Client: The target is a bacterial HPt domain-containing protein: MNFKESAENLGLEEDEYLELIDLFVEVGKTDLDKLQSGIDDENAEEVAKAAHSLKGASGNLGLMEFFQIAKKIEEKGRNGQLEGTAEATRALKERLKAVAEFSRSA

The starting nanobody, numbered sequentially, is: QVKLEESGGGLVQAGGSLRLSCAASGRTFSIRFMGWFRQTPGKERELVAAILWRTGATHYADSVKGRFTISRDNAKSTVYLQMNSLKPEDTAVYYCAAKVPRSDSHYWGPGTQVTVSS

This is the structural model for those sequences.
Amino acid sequence: MNFKESAENLGLEEDEYLELIDLFVEVGKTDLDKLQSGIDDENAEEVAKAAHSLKGASGNLGLMEFFQIAKKIEEKGRNGQLEGTAEATRALKERLKAVAEFSRSA
Amino acid sequence: QVKLEESGGGLVQAGGSLRLSCAASGRTFSIRFMGWFRQTPGKERELVAAILWRTGATHYADSVKGRFTISRDNAKSTVYLQMNSLKPEDTAVYYCAAKVPRSDSHYWGPGTQVTVSS
Repeated sequence: MNFKESAENLGLEEDEYLELIDLFVEVGKTDLDKLQSGIDDENAEEVAKAAHSLKGASGNLGLMEFFQIAKKIEEKGRNGQLEGTAEATRALKERLKAVAEFSRSA
Repeated sequence: QVKLEESGGGLVQAGGSLRLSCAASGRTFSIRFMGWFRQTPGKERELVAAILWRTGATHYADSVKGRFTISRDNAKSTVYLQMNSLKPEDTAVYYCAAKVPRSDSHYWGPGTQVTVSS
């Protein structure tokens, strides 16, 4: 992750980008909880919806590893194919923690 | 070293309005965002609305979009939550929060009860 480069690519000061990152972390916790609930309930529509939100937010911030994982989960949810989504969601939780840690260190 | 003081909670009939206030003091120039969370018994705190400190951009939970408005008064370091068209489902303790750099956790206010009767 290179927050300074990402901020420059978006035409933002680093402080402005970090505000968006901190909000992303907060909103992302909520969306990951919804995603996990959808998986637990075997609700593919809920899985796709939560993953879509995570994909959009991460893509707008240039968080491309997060984006690619979220995109995959969204596609699986839209197809009703939830195998592997629990593992992918765990990976997203780990990456959200890493984003939060990078923001804290900045 | 940010202190948050909330006000404005109370009892209101469904369809009514309330305005919550949160005054921030201390090192407020370091705030990344301020916002409102709410919590019902047995559930985790839920983000309701946030306002980014530098950009002024706002975010709302889907359940409150179009009914709640977050705003701030820069001169007073105060954030407001205007809550219109209140529903019984909005009943909760509302907490003001501030996110600052280099912290895992938010600064939190003590919370204010909002009760919406049918």

Consultant: All structures and binding outcomes here are computed predictions rather than measurements.

Client: Binder Leu52 in CDR2 packs against target Glu19, Leu20 and Leu23, and Arg102 in CDR3 hydrogen-bonds to target Ala106's backbone. Is L52E/R102P expected to enhance or reduce affinity?

Consultant: Expected to reduce it sharply, with no reliable pose. Glutamate probably suits those leucines poorly, and proline cannot donate that bond, but their effects are inseparable here.

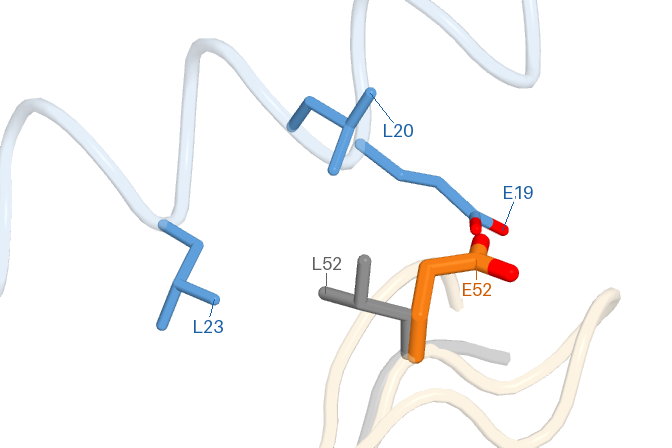
L52E overlaid on the earlier pose near target Glu19, Leu20 and Leu23, with the old side chain gray, the new orange and target residues blue. Only one of the repeated predictions is pictured each time, with dashes for its possible hydrogen bonds; the text goes by what most predictions agree on, which may be fewer bonds.

Client: Binder Trp53 in CDR2 grazes target Glu19, while Asp104 in CDR3 salt-bridges target Arg104. Is W53S/D104L likely to reinforce the interaction?

Consultant: Yes, likely reinforced, making this the running best. Ser53 makes a backbone hydrogen bond with target Glu19, and Leu104 packs against target Ala100 and Arg104. Either could outweigh the lost salt bridge and weaker CDR1 packing.

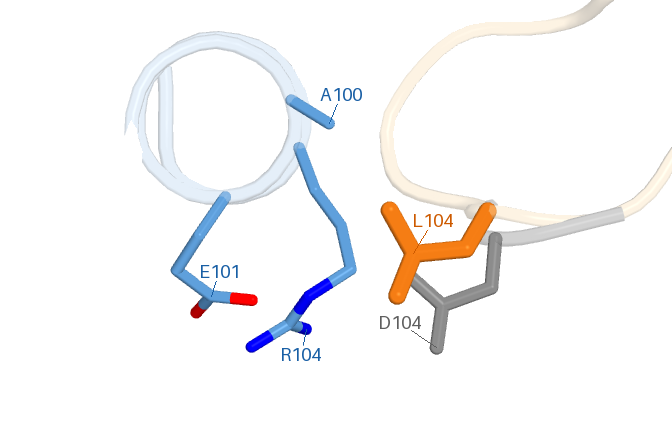
D104L beside target Ala100, Glu101 and Arg104.

Client: Binder Ser53 has that backbone bond, and binder Ser103 brushes target Arg104. How would you classify S53D/S103G?

Consultant: Strongly affinity-reducing, as predicted. Asp53 sits near target Glu19, suggesting repulsion, though Gly103 may also loosen CDR3. Binder Lys99's salt bridge and His106's hydrogen bond disappear too.

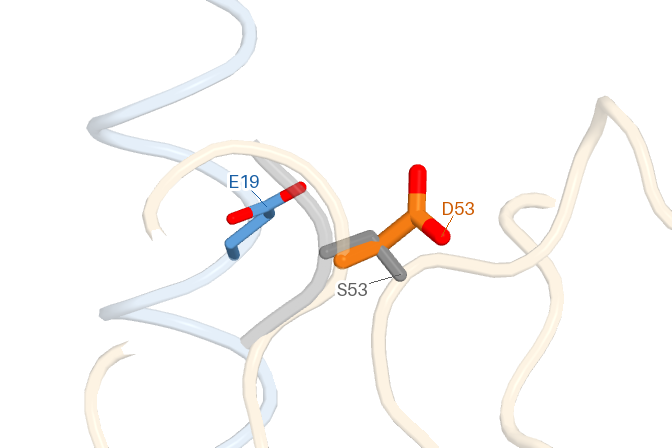
S53D beside target Glu19.

Client: Binder Arg32 in CDR1 packs on target Leu18 and Glu19, salt-bridges Asp22 and hydrogen-bonds to target Ser103. Does R32Y tighten or loosen binding?

Consultant: Loosens it greatly, by the look of the prediction, which finds no convincing pose. Tyrosine lacks the positive charge that presumably anchors this loop to target Asp22.

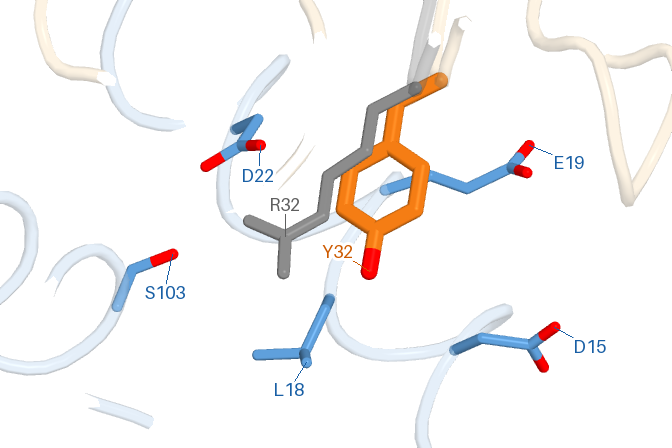
R32Y among target Asp15, Leu18, Glu19, Asp22 and Ser103.

Client: Could you check whether R32Y/L104I, also replacing the leucine against target Ala100 and Arg104, makes a stronger partner than the running best?

Consultant: No, a much weaker one is predicted, again without a settled pose. R32Y does that alone, so this says little about isoleucine.

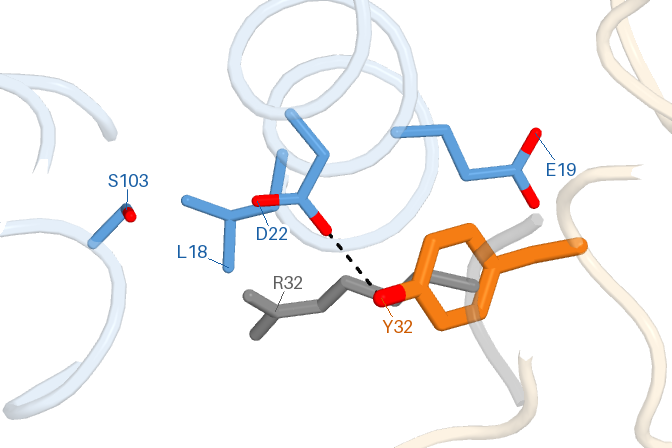
R32Y near target Leu18, Glu19, Asp22 and Ser103.

Client: Is L104R, changing only that leucine, expected to raise or lower affinity?

Consultant: Expected to lower it steeply, with no dependable pose. Positive charge beside target Arg104 is the plausible cause, since both aspartate and leucine allow a modelled complex.

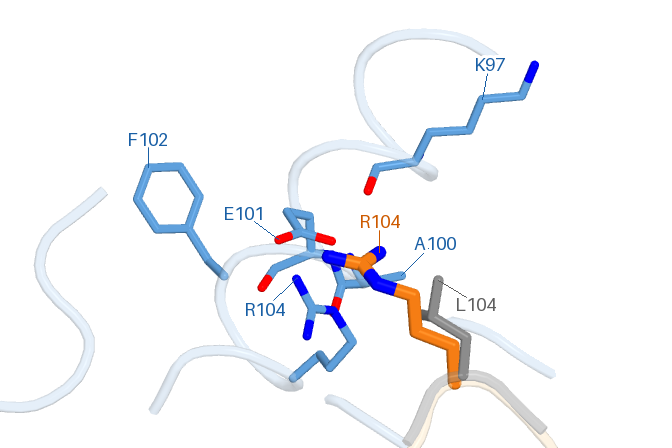
L104R overlaid on the earlier pose near target Lys97, Ala100, Glu101, Phe102 and Arg104.

Client: Binder Ser53 and Thr55 both make backbone hydrogen bonds with target Glu19, and Thr55 packs on target Glu16. Would S53W/T55P reinforce the interaction?

Consultant: No, likely badly undermined, and the pose is uncertain. The starting design accommodates Trp53, so I suspect proline, which lacks a backbone amide hydrogen, but this variant doesn't isolate it.

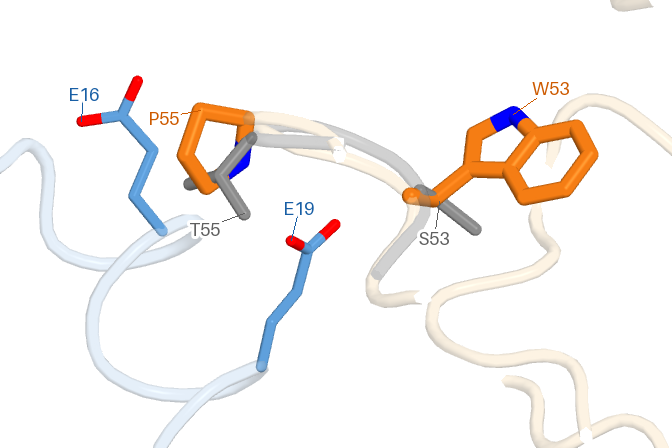
S53W/T55P overlaid on the earlier pose near target Glu16 and Glu19.

Client: Binder His106 in CDR3 packs against and hydrogen-bonds to target Glu26. How does H106R classify?

Consultant: As heavily affinity-reducing in the model, with no trustworthy pose. Despite its complementary charge, arginine may be too long, or too near target Lys29.

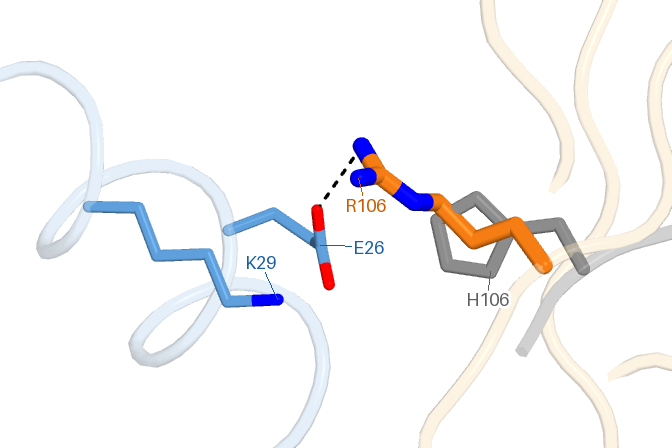
H106R near target Glu26 and Lys29.

Client: Binder Leu52 rests on target Glu19, Leu20 and Leu23. Is binding tighter or looser with L52Q?

Consultant: Far looser, the prediction suggests, and no clear pose emerges. Even an uncharged polar group seems a poor match for the target's two leucines.

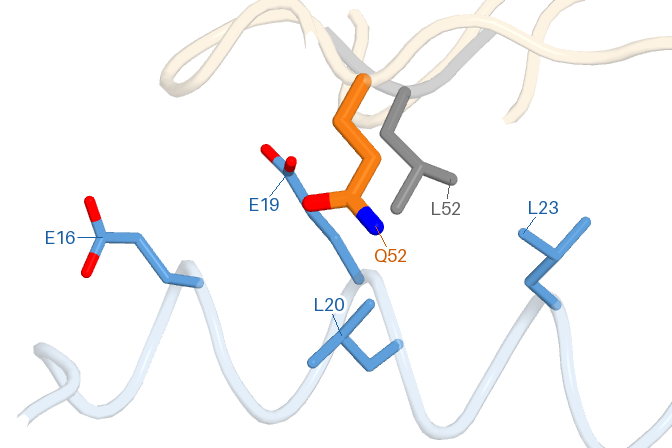
L52Q near target Glu16, Glu19, Leu20 and Leu23.

Client: Binder Phe33 in CDR1 packs on target Asp22 and Glu26. Does F33W give the target a stronger partner?

Consultant: No, a far weaker predicted partner. Tryptophan touches the same residues, and binder Arg32 even regains packing on target Asp22, so the contacts don't explain the drop.

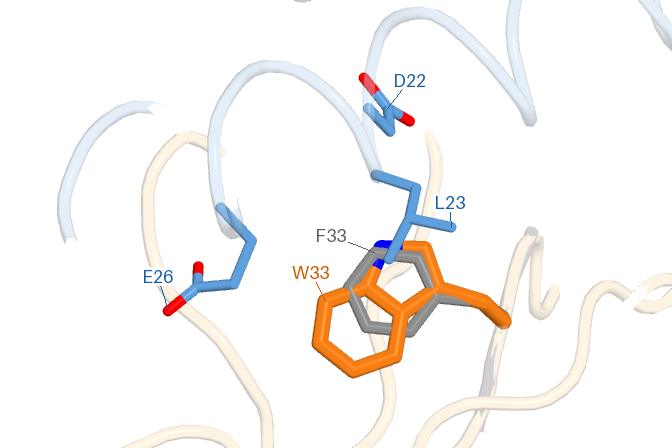
F33W beside target Asp22, Leu23 and Glu26.

Client: Is L52P, at the leucine against target Glu19, Leu20 and Leu23, expected to enhance or reduce affinity?

Consultant: Expected to reduce it greatly. The binder docks differently, with Pro52 against target Glu16 and Leu20. Proline is probably too short and rigid to reproduce leucine's fit.

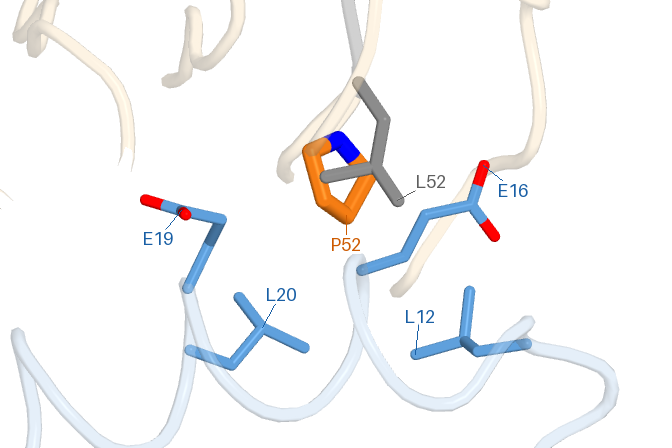
L52P near target Leu12, Glu16, Glu19 and Leu20, with the old binder overlaid on the new pose.

Client: Would F33Y, at the ring against target Asp22 and Glu26, reinforce the interaction?

Consultant: Yes, likely reinforced, and it becomes the running best. Tyr33 packs on target Asp22 and Leu23. Reaching that leucine may help, despite binder His106 losing its hydrogen bond and binder Glu44 approaching like-charged target Asp33.

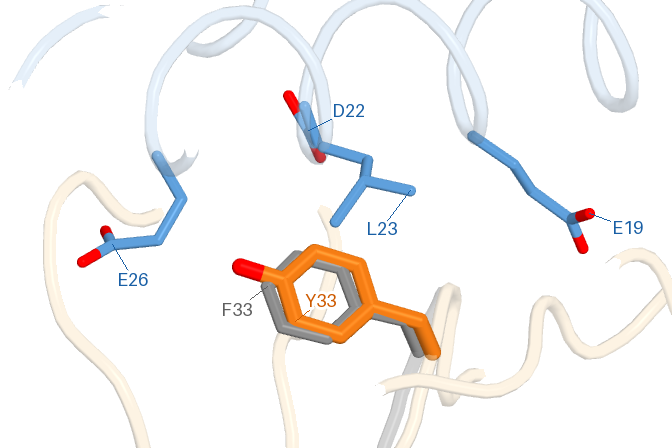
F33Y among target Glu19, Asp22, Leu23 and Glu26.

Client: Binder Thr55 now just packs on target Glu16. How would you classify T55N?

Consultant: Neutral by prediction, so threonine stays. Asn55 only skims target Glu19. Binder His59 loses target Leu23, while binder Glu44 leaves target Asp33, perhaps offsetting that loss.

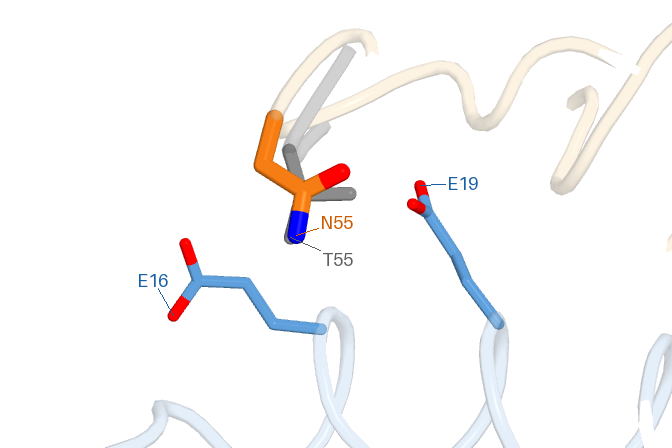
T55N near target Glu16 and Glu19.

Client: Binder Arg32 salt-bridges target Asp22, and Ala50 in CDR2 lightly touches target Leu23. Does R32L/A50F tighten or loosen binding?

Consultant: Loosens it severely, judging by the model, which yields no credible pose. Losing arginine's charge would fit the R32Y result, though Phe50 might also crowd the interface.

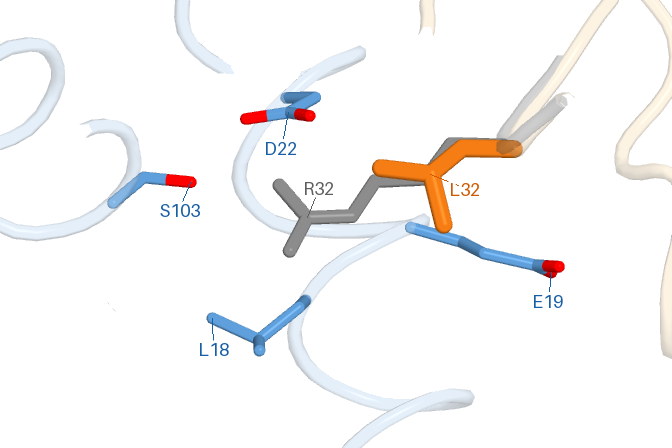
R32L overlaid on the earlier pose near target Leu18, Glu19, Asp22 and Ser103.

Client: Binder Leu52 covers target Leu20 and Leu23, and Lys99 in CDR3 salt-bridges target Asp22. Is L52N/K99N a stronger partner than the running best?

Consultant: No, it is predicted to be much weaker, with its placement unresolved. It removes both a hydrophobic side chain and a charge partner, and either could be responsible.

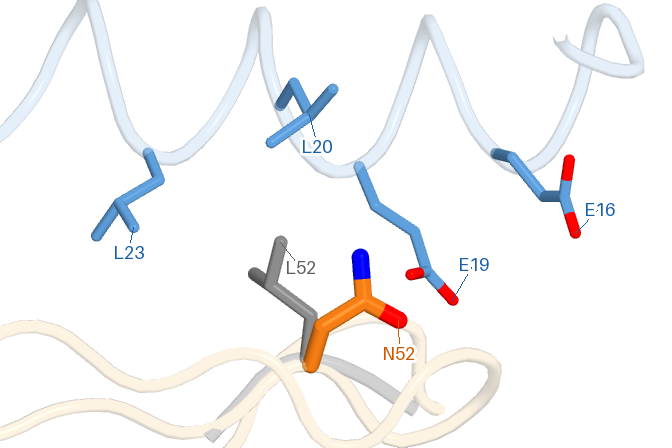
L52N overlaid on the earlier pose near target Glu16, Glu19, Leu20 and Leu23.

Client: Is T55L, replacing the threonine against target Glu16, expected to raise or lower affinity?

Consultant: Expected to raise it, so it is carried forward. Leu55 packs on target Glu16 and Leu20 and makes a backbone hydrogen bond with Glu19. Binder Arg54 gains a salt bridge to target Glu16, though His59 loses target Leu23. Leucine apparently reaches hydrophobic surface that threonine and asparagine miss.

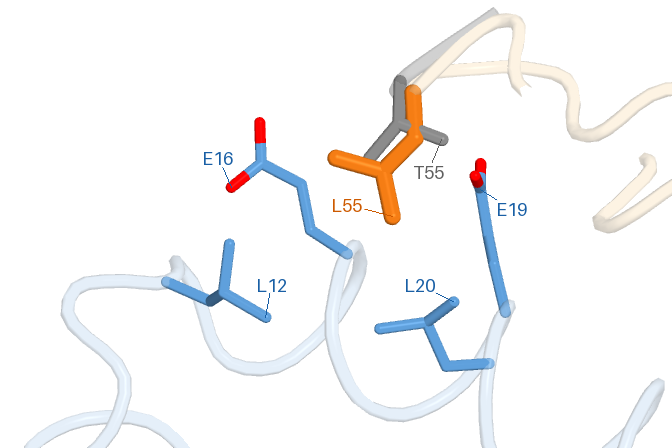
T55L among target Leu12, Glu16, Glu19 and Leu20.

Client: Binder Leu52 still contacts target Glu19, Leu20 and Leu23. Is L52F likely to reinforce the interaction?

Consultant: No, likely much undermined. Phenylalanine keeps those contacts and binder His59 regains target Leu23, but binder Asp62 loses its salt bridge to target Lys34. That hardly explains so large a drop; the site may need leucine's shape as well as its hydrophobicity.

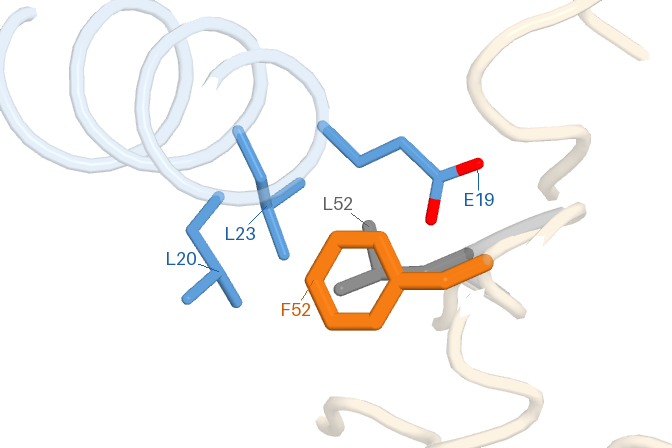
L52F beside target Glu19, Leu20 and Leu23.

Client: Which design comes out best overall?

Consultant: The F33Y/W53S/T55L/D104L variant, which has a confidently modelled interface and is predicted to bind far better than the start: QVKLEESGGGLVQAGGSLRLSCAASGRTFSIRYMGWFRQTPGKERELVAAILSRLGATHYADSVKGRFTISRDNAKSTVYLQMNSLKPEDTAVYYCAAKVPRSLSHYWGPGTQVTVSS

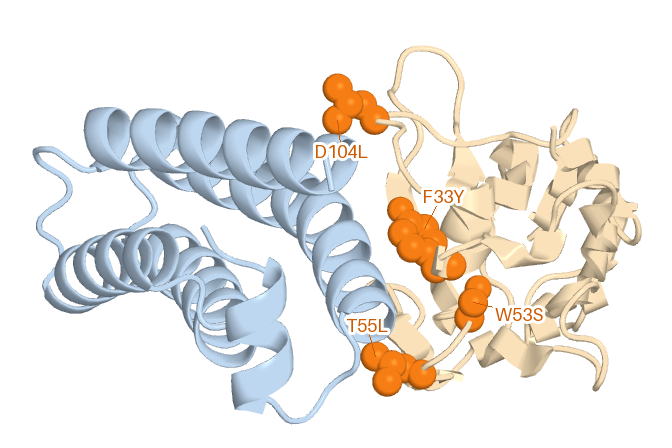
The final complex, with the target pale blue, the binder pale orange and side chains differing from the start as orange spheres.

Client: What does this target want from a binder?

Consultant: The predictions favor covering target Leu20 and Leu23 with hydrophobic groups and meeting the surrounding acids with positive charges. On the binder, that means leucines at 52 and 55 and tyrosine at 33, with Arg32 and Lys99 pairing with target Asp22, and Arg54 with target Asp15 and Glu16. CDR2's backbone bonds with target Glu19, and binder His106 rests on target Glu26. Ser53 and Leu104 are favored as a pair, the leucine lying against target Ala100 and Arg104.

The predictions disfavor replacing binder Leu52 or Arg32, tryptophan at 33, and arginine at 104 or 106. Acid at 53 and proline at 55 are also suspect, though each appears only alongside another mutation.